Mutating a nanobody against a fluoroacetyl-CoA-specific thioesterase-like protein

The target was a fluoroacetyl-CoA-specific thioesterase-like domain-containing protein from Bacteroidota, possibly a single domain of it.

Target sequence: MIVTAHNTAIAMGSGDLSVFATPAMIALMEKAAMELAAQYCEPGQTTVGTRVNVDHKRATAVGIEVEARAELVSQEGRKLTFRVVATDERGEIGSGEHDRFIVDREKFMSKL

Starting nanobody, numbered sequentially along the chain: QVQLVESGGGLVQAGGSLRLSCAASGFTDSILAMRWYRQAPGKEREWVAAIIILTGRPYYADSVKGRFTISRDNAKNTVYLQMNSLKPEDTAVYYCNVVTVDLSGDFDDYWGQGTQVTVSA

Backbone model:
Amino acid sequence: MIVTAHNTAIAMGSGDLSVFATPAMIALMEKAAMELAAQYCEPGQTTVGTRVNVDHKRATAVGIEVEARAELVSQEGRKLTFRVVATDERGEIGSGEHDRFIVDREKFMSKL
Amino acid sequence: QVQLVESGGGLVQAGGSLRLSCAASGFTDSILAMRWYRQAPGKEREWVAAIIILTGRPYYADSVKGRFTISRDNAKNTVYLQMNSLKPEDTAVYYCNVVTVDLSGDFDDYWGQGTQVTVSA
Repeated sequence: MIVTAHNTAIAMGSGDLSVFATPAMIALMEKAAMELAAQYCEPGQTTVGTRVNVDHKRATAVGIEVEARAELVSQEGRKLTFRVVATDERGEIGSGEHDRFIVDREKFMSKL
Repeated sequence: QVQLVESGGGLVQAGGSLRLSCAASGFTDSILAMRWYRQAPGKEREWVAAIIILTGRPYYADSVKGRFTISRDNAKNTVYLQMNSLKPEDTAVYYCNVVTVDLSGDFDDYWGQGTQVTVSA
């Protein structure tokens, strides 16, 4: 994706600079993990995130392309643990871990 | 041992404010959400608000939207309910609830003891 005025820290309220927002980086990482996690779901199942532990190590300007990748590093029952990494053209901008649980879609919604 | 401790209840005049707290400790399963329910005398327990712990995304019952705000402090495993513009109809025992998810993908609910909120006319 390309960093825009809409996903900067100032636009998202996570800071006062026009740079790629930490919550936007986390959303991109979660999207990568969620798409990979979907391959482990049966019909009627989905995944929900329960933990994110990441560092945002380097700022990225508006107009620069950013990408996130996820790698499944362990599965314990219905708990999936991912390594997540975000990069721009100059290399890694952030990385860490993300946990998701495989759950029944309707049962999860009933607990809200 | 799992514990949920509510605090912040009391007596307040209509139009006033109170802030409830719920501190969670002793959980070994992943906490997915924390919720507030209330039960008025002679009524069934009703849902008031919820917050998804990972994202901080809040949800509210229609009867409290715009007046109540749920928030979290993940460092302390504590959730707050800021109640503004209180009405006598808000009088109830307010209960904290924690939803967990286990390794089988199953959910469990845990309940606090409750804290009394009384709003006088």

All structures and binding outcomes here were predicted by computer, not measured.

1. F107K, in the binder's CDR3, was predicted to diminish binding sharply. The phenylalanine had rested against target V103 and the helix residues K107, F108 and K111, whereas the mutant could not be placed reliably on the target. Lysine probably failed to replace the ring's nonpolar surface, and its positive charge would be unwelcome beside the target's lysines. The starting design remained the parent sequence.

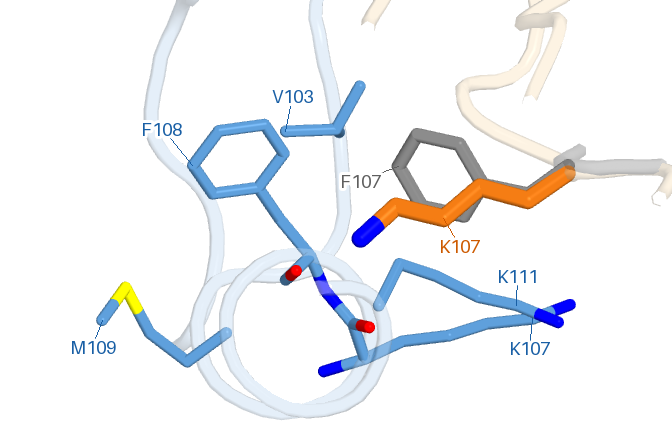
F107K overlaid on the earlier pose, with the old side chain gray, the new one orange, and target residues including V103, K107, F108 and K111 blue. Dashes in these pictures mark polar contacts in a single prediction; the text counts only contacts that most of the models share.

2. G105A, also in CDR3, gave a large predicted loss and was dropped. The glycine had only grazed target R78, I102 and V103, yet adding a methyl group left the binding mode uncertain. Such light contacts did not explain the result. Glycine can adopt backbone angles that other residues find costly, so the loop may have needed it to turn.

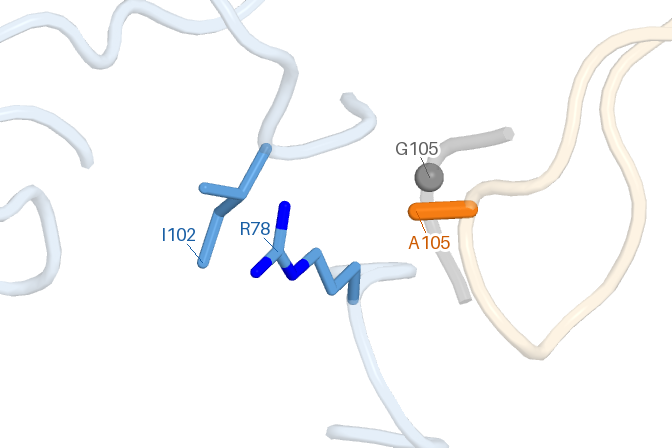
G105A overlaid on the earlier pose, near target R78 and I102.

3. G105V was strongly disfavored by the calculation. Valine offered more nonpolar surface to the same stretch of target, around I102 and V103, but no dependable complex emerged. Together with the alanine mutant, this suggested that the position needed glycine's flexibility or had no room for a side chain. The parent sequence kept G105.

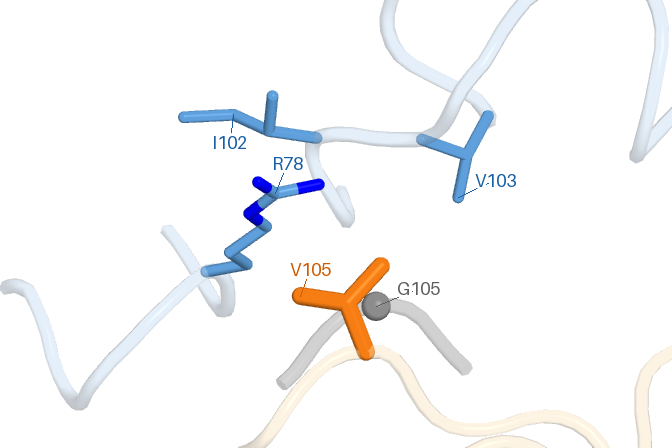
G105V overlaid on the earlier pose, near target R78, I102 and V103.

4. With L32V+F107Y, predicted binding was much weaker, and neither mutation was kept. Binder L32, in CDR1, had touched target F108, which binder F107 also contacted from CDR3. The mutant had no trustworthy pose. One mutation shortened a nonpolar side chain and the other added a hydroxyl that can be costly to bury, but this mutant alone could not separate their effects.

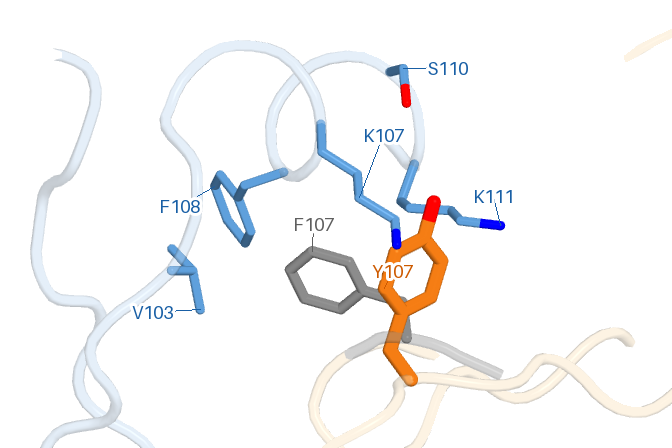
F107Y overlaid on the earlier pose, with target V103, K107, F108 and K111.

5. L103F was predicted to diminish binding and was set aside. This CDR3 leucine had lain against target strand residues E76 and K79 while forming a backbone-to-backbone hydrogen bond with target R78. With phenylalanine, the placement became doubtful. A backbone bond requires the chains to approach closely, and a broad, rigid ring may have interfered with that approach.

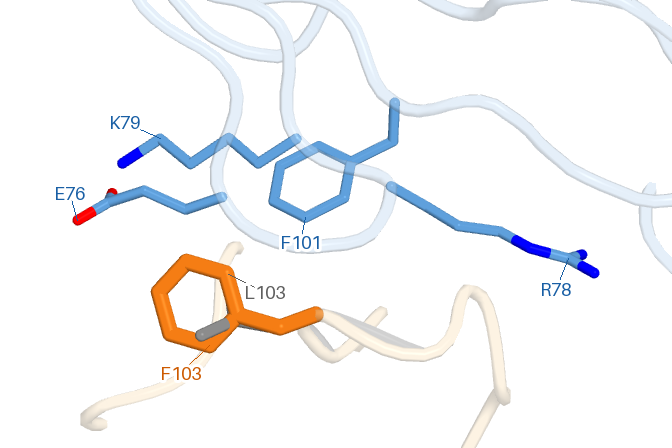
L103F beside target E76, R78, K79 and F101.

6. S30P+R57V brought a predicted gain and became the parent sequence. In CDR1, proline lay against target T50 and F101, just as serine had. Binder position 57, in CDR2, had no persistent target contact as either residue. Elsewhere, binder L103 gained contact with target F101. Proline may have stiffened CDR1, and removing arginine may have eased repulsion from a lysine- and arginine-rich site, but neither mutation could be credited alone.

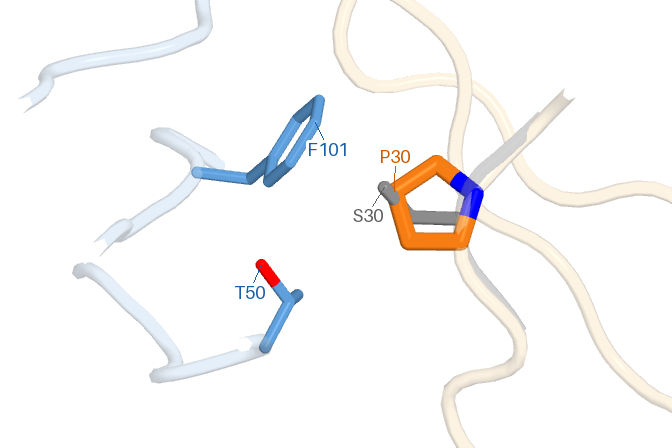
S30P beside target T50 and F101.

7. L32V, now on its own, was predicted to boost binding and was carried forward. In the parent sequence, the leucine had reached target V48 and F108; valine kept only F108. Meanwhile, binder W47 in the framework and A50 and Y59 in CDR2 all gained contact with target L112. The shorter side chain seemingly let the target's terminal residue settle against the nanobody. This also cast suspicion on F107Y in mutant 4, although the parent sequence had changed since then.

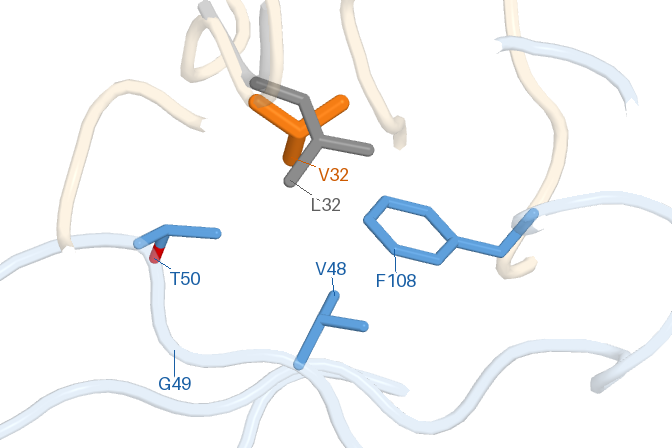
L32V near target V48, G49, T50 and F108.

8. The calculation heavily disfavored I52V+F107A, which was discarded. Binder I52, in CDR2, had contacted target F108 and L112, while binder F107 had covered V103 and the neighboring helix. No reliable arrangement was found for the mutant. Both mutations removed nonpolar bulk around target F108. Losing the ring was the bigger chemical change, but its share of the loss was not isolated.

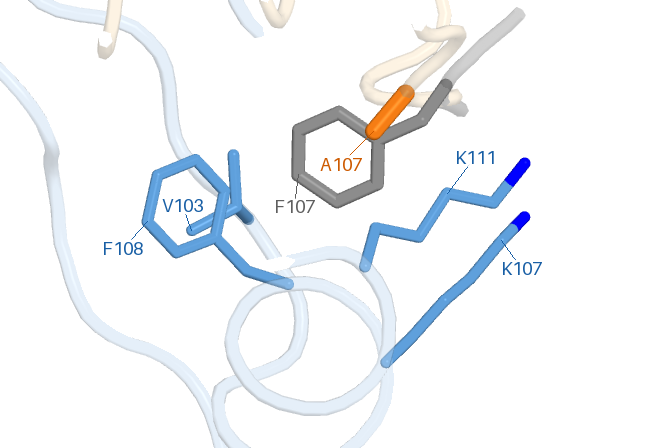
F107A with target V103, K107, F108 and K111.

9. R35E+S104D produced a steep predicted loss, leaving the parent sequence unchanged. Binder R35, in CDR1, had leaned on target K111 and hydrogen-bonded to its backbone, while S104 in CDR3 had just brushed target R78. Acidic residues might seem suited to these basic neighbors, but the mutant's pose was unresolved. Glutamate cannot replace arginine as a hydrogen-bond donor to a backbone carbonyl, which was one plausible cause; the aspartate may also have contributed.

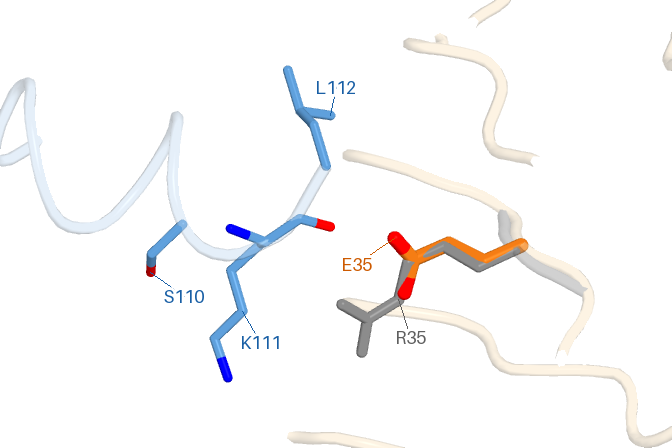
R35E overlaid on the earlier pose, near target S110, K111 and L112.

10. Predicted binding was far weaker for L54N+D106Y, and it was not retained. The CDR2 leucine had spread along the target strand from G49 through T50 and R51 to V52. Asparagine kept only G49 there and formed a hydrogen bond to target E30. Binder position 106, in CDR3, made no lasting contact before or after, and binder R35 picked up target L112. The new polar bond probably did not repay the lost coverage of the strand, although an effect of D106Y could not be excluded.

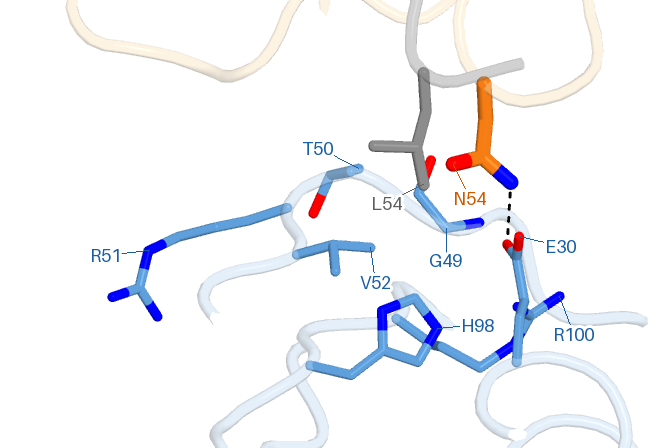
L54N with target E30 and the strand residues G49, T50, R51 and V52.

11. V99W+D109F, both in CDR3, was predicted to diminish binding greatly and was rejected. Tryptophan extended the valine's contact with target K111 to F108 and L112. Phenylalanine still touched K111 but gave up the aspartate's salt bridge to it. Binder R35 also stopped resting against K111, and binder W47 and A50 lost target L112. The large rings appeared to displace existing contacts, though crowding could not be distinguished from the loss of charge pairing.

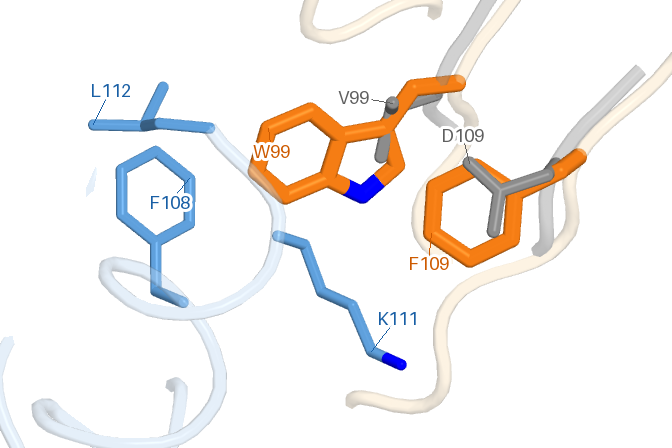
V99W+D109F with target F108, K111 and L112.

12. L103Y+F107I led to a large predicted loss and went no further. Binder L103 had contacted target E76, K79 and F101 and held the backbone bond to R78, while binder F107 had sat against the helix. The mutant could not be positioned with any certainty. An aromatic residue at 103 had already been disfavored, and branched isoleucine is a poor copy of a flat ring, so either mutation could have been responsible.

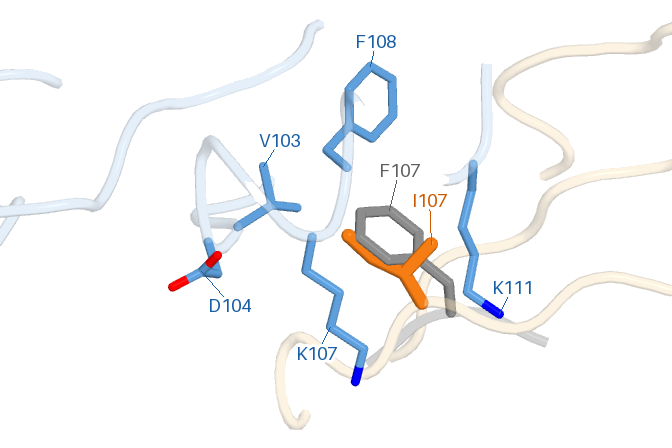
F107I with target V103, K107, F108 and K111.

13. V32L+F107M was disfavored by the calculation, so the parent sequence stood. The restored leucine again reached target V48 as well as F108. Methionine kept the contacts with target K107, F108 and K111 but lost V103, suggesting that a flexible nonpolar chain could partly substitute for the ring. Because V32L reversed an earlier predicted gain, the loss could not be assigned to methionine alone.

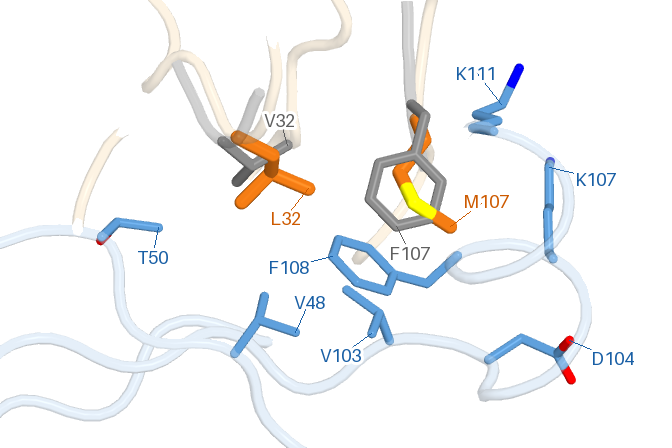
V32L+F107M with target V48, T50, V103, K107, F108 and K111.

14. For A50Y+D102I, predicted binding was much weaker, and both mutations were dropped. Tyrosine at binder position 50 touched target L112 as alanine had, but binder W47 and Y59 lost that residue, and binder R35 no longer lay against target K111. Position 102, in CDR3, only skimmed target F101 in either form. The tyrosine may have pushed L112 away from its other partners, although D102I could also have altered the loop.

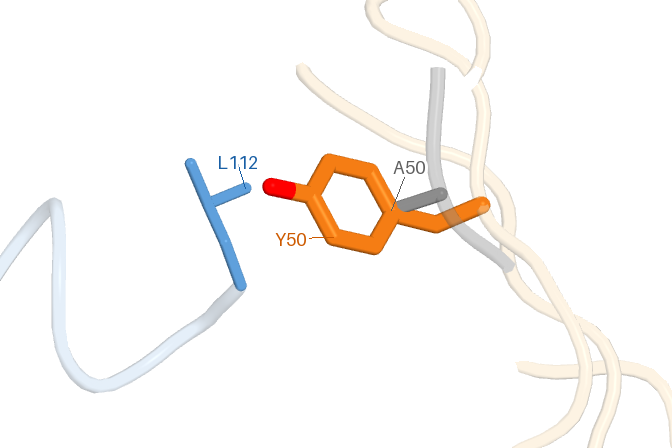
A50Y beside target L112.

15. A33I, in CDR1, was favored by the calculation and joined the parent sequence. Alanine had scarcely reached target L112, whereas isoleucine fitted against F108, K111 and L112, with no accompanying loss of contacts elsewhere. It probably filled spare space beside the end of the target helix. Unlike the rings tried nearby at binder positions 50 and 99, this moderate enlargement left the surrounding arrangement intact.

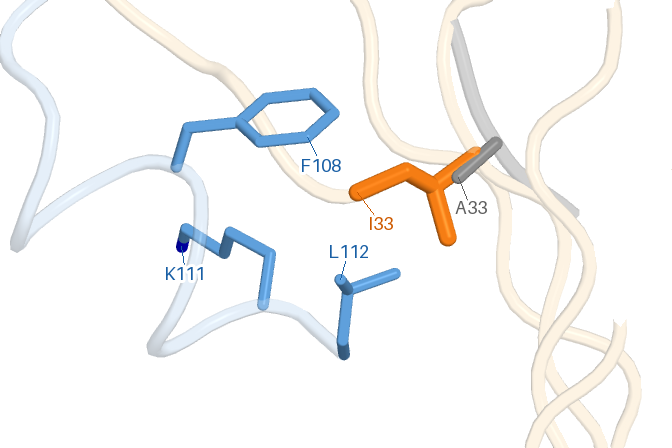
A33I with target F108, K111 and L112.

16. S104G left predicted binding essentially unchanged and was not adopted. Serine and glycine both made only glancing contact with target R78. The serine side chain therefore seemed to contribute little, in contrast to the sensitive binder positions 103 and 105 on either side.

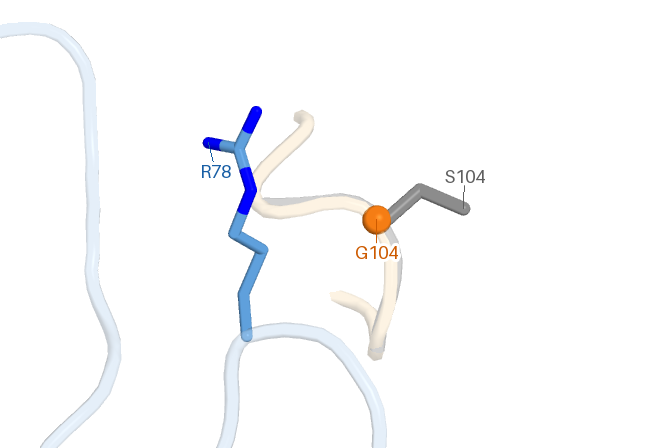
S104G near target R78.

The best design was mutant 15, carrying S30P+L32V+A33I+R57V. Its interface was modelled with confidence, and its predicted binding was far stronger than that of the starting nanobody.

Final sequence: QVQLVESGGGLVQAGGSLRLSCAASGFTDPIVIMRWYRQAPGKEREWVAAIIILTGVPYYADSVKGRFTISRDNAKNTVYLQMNSLKPEDTAVYYCNVVTVDLSGDFDDYWGQGTQVTVSA

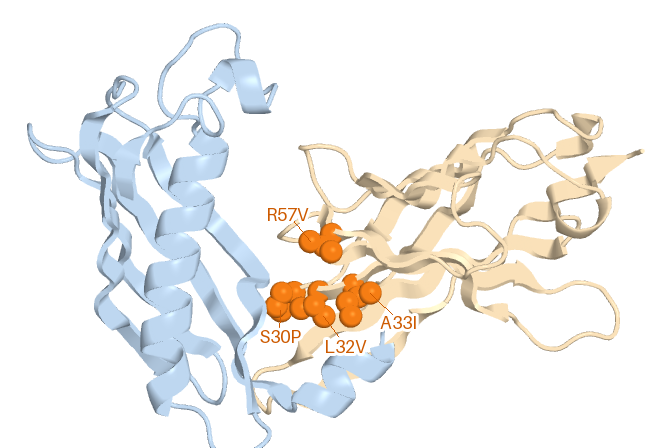
The whole final complex, with the target pale blue, the binder pale orange and side chains that differ from the start shown as orange spheres.

The predictions favored a close nonpolar fit around target F108, K111 and L112. On the binder, this meant valine at 32, isoleucine at 33 and phenylalanine at 107, supported by I52 and V99, with W47, a small A50 and Y59 surrounding target L112. Target K111 was also held by a backbone hydrogen bond from binder R35, despite their like charges, and by a salt bridge from binder D109.

Along the target strands, the favored design placed binder L54 over G49 to V52, binder P30 against T50 and F101, and binder V101 against F101. Leucine at binder position 103 accompanied the backbone bond to target R78, and glycine was preferred at 105.

The clearest changes to avoid were lysine at binder position 107, alanine or valine at 105, and phenylalanine at 103. Evidence against other replacements at 107, large rings at 50 or 99, a polar residue at 54, and giving up R35 or D109 came only from paired mutations and was less certain. Overall, the predictions favored modest adjustments of nonpolar size that preserved the existing hydrogen bonds and the salt bridge to target K111.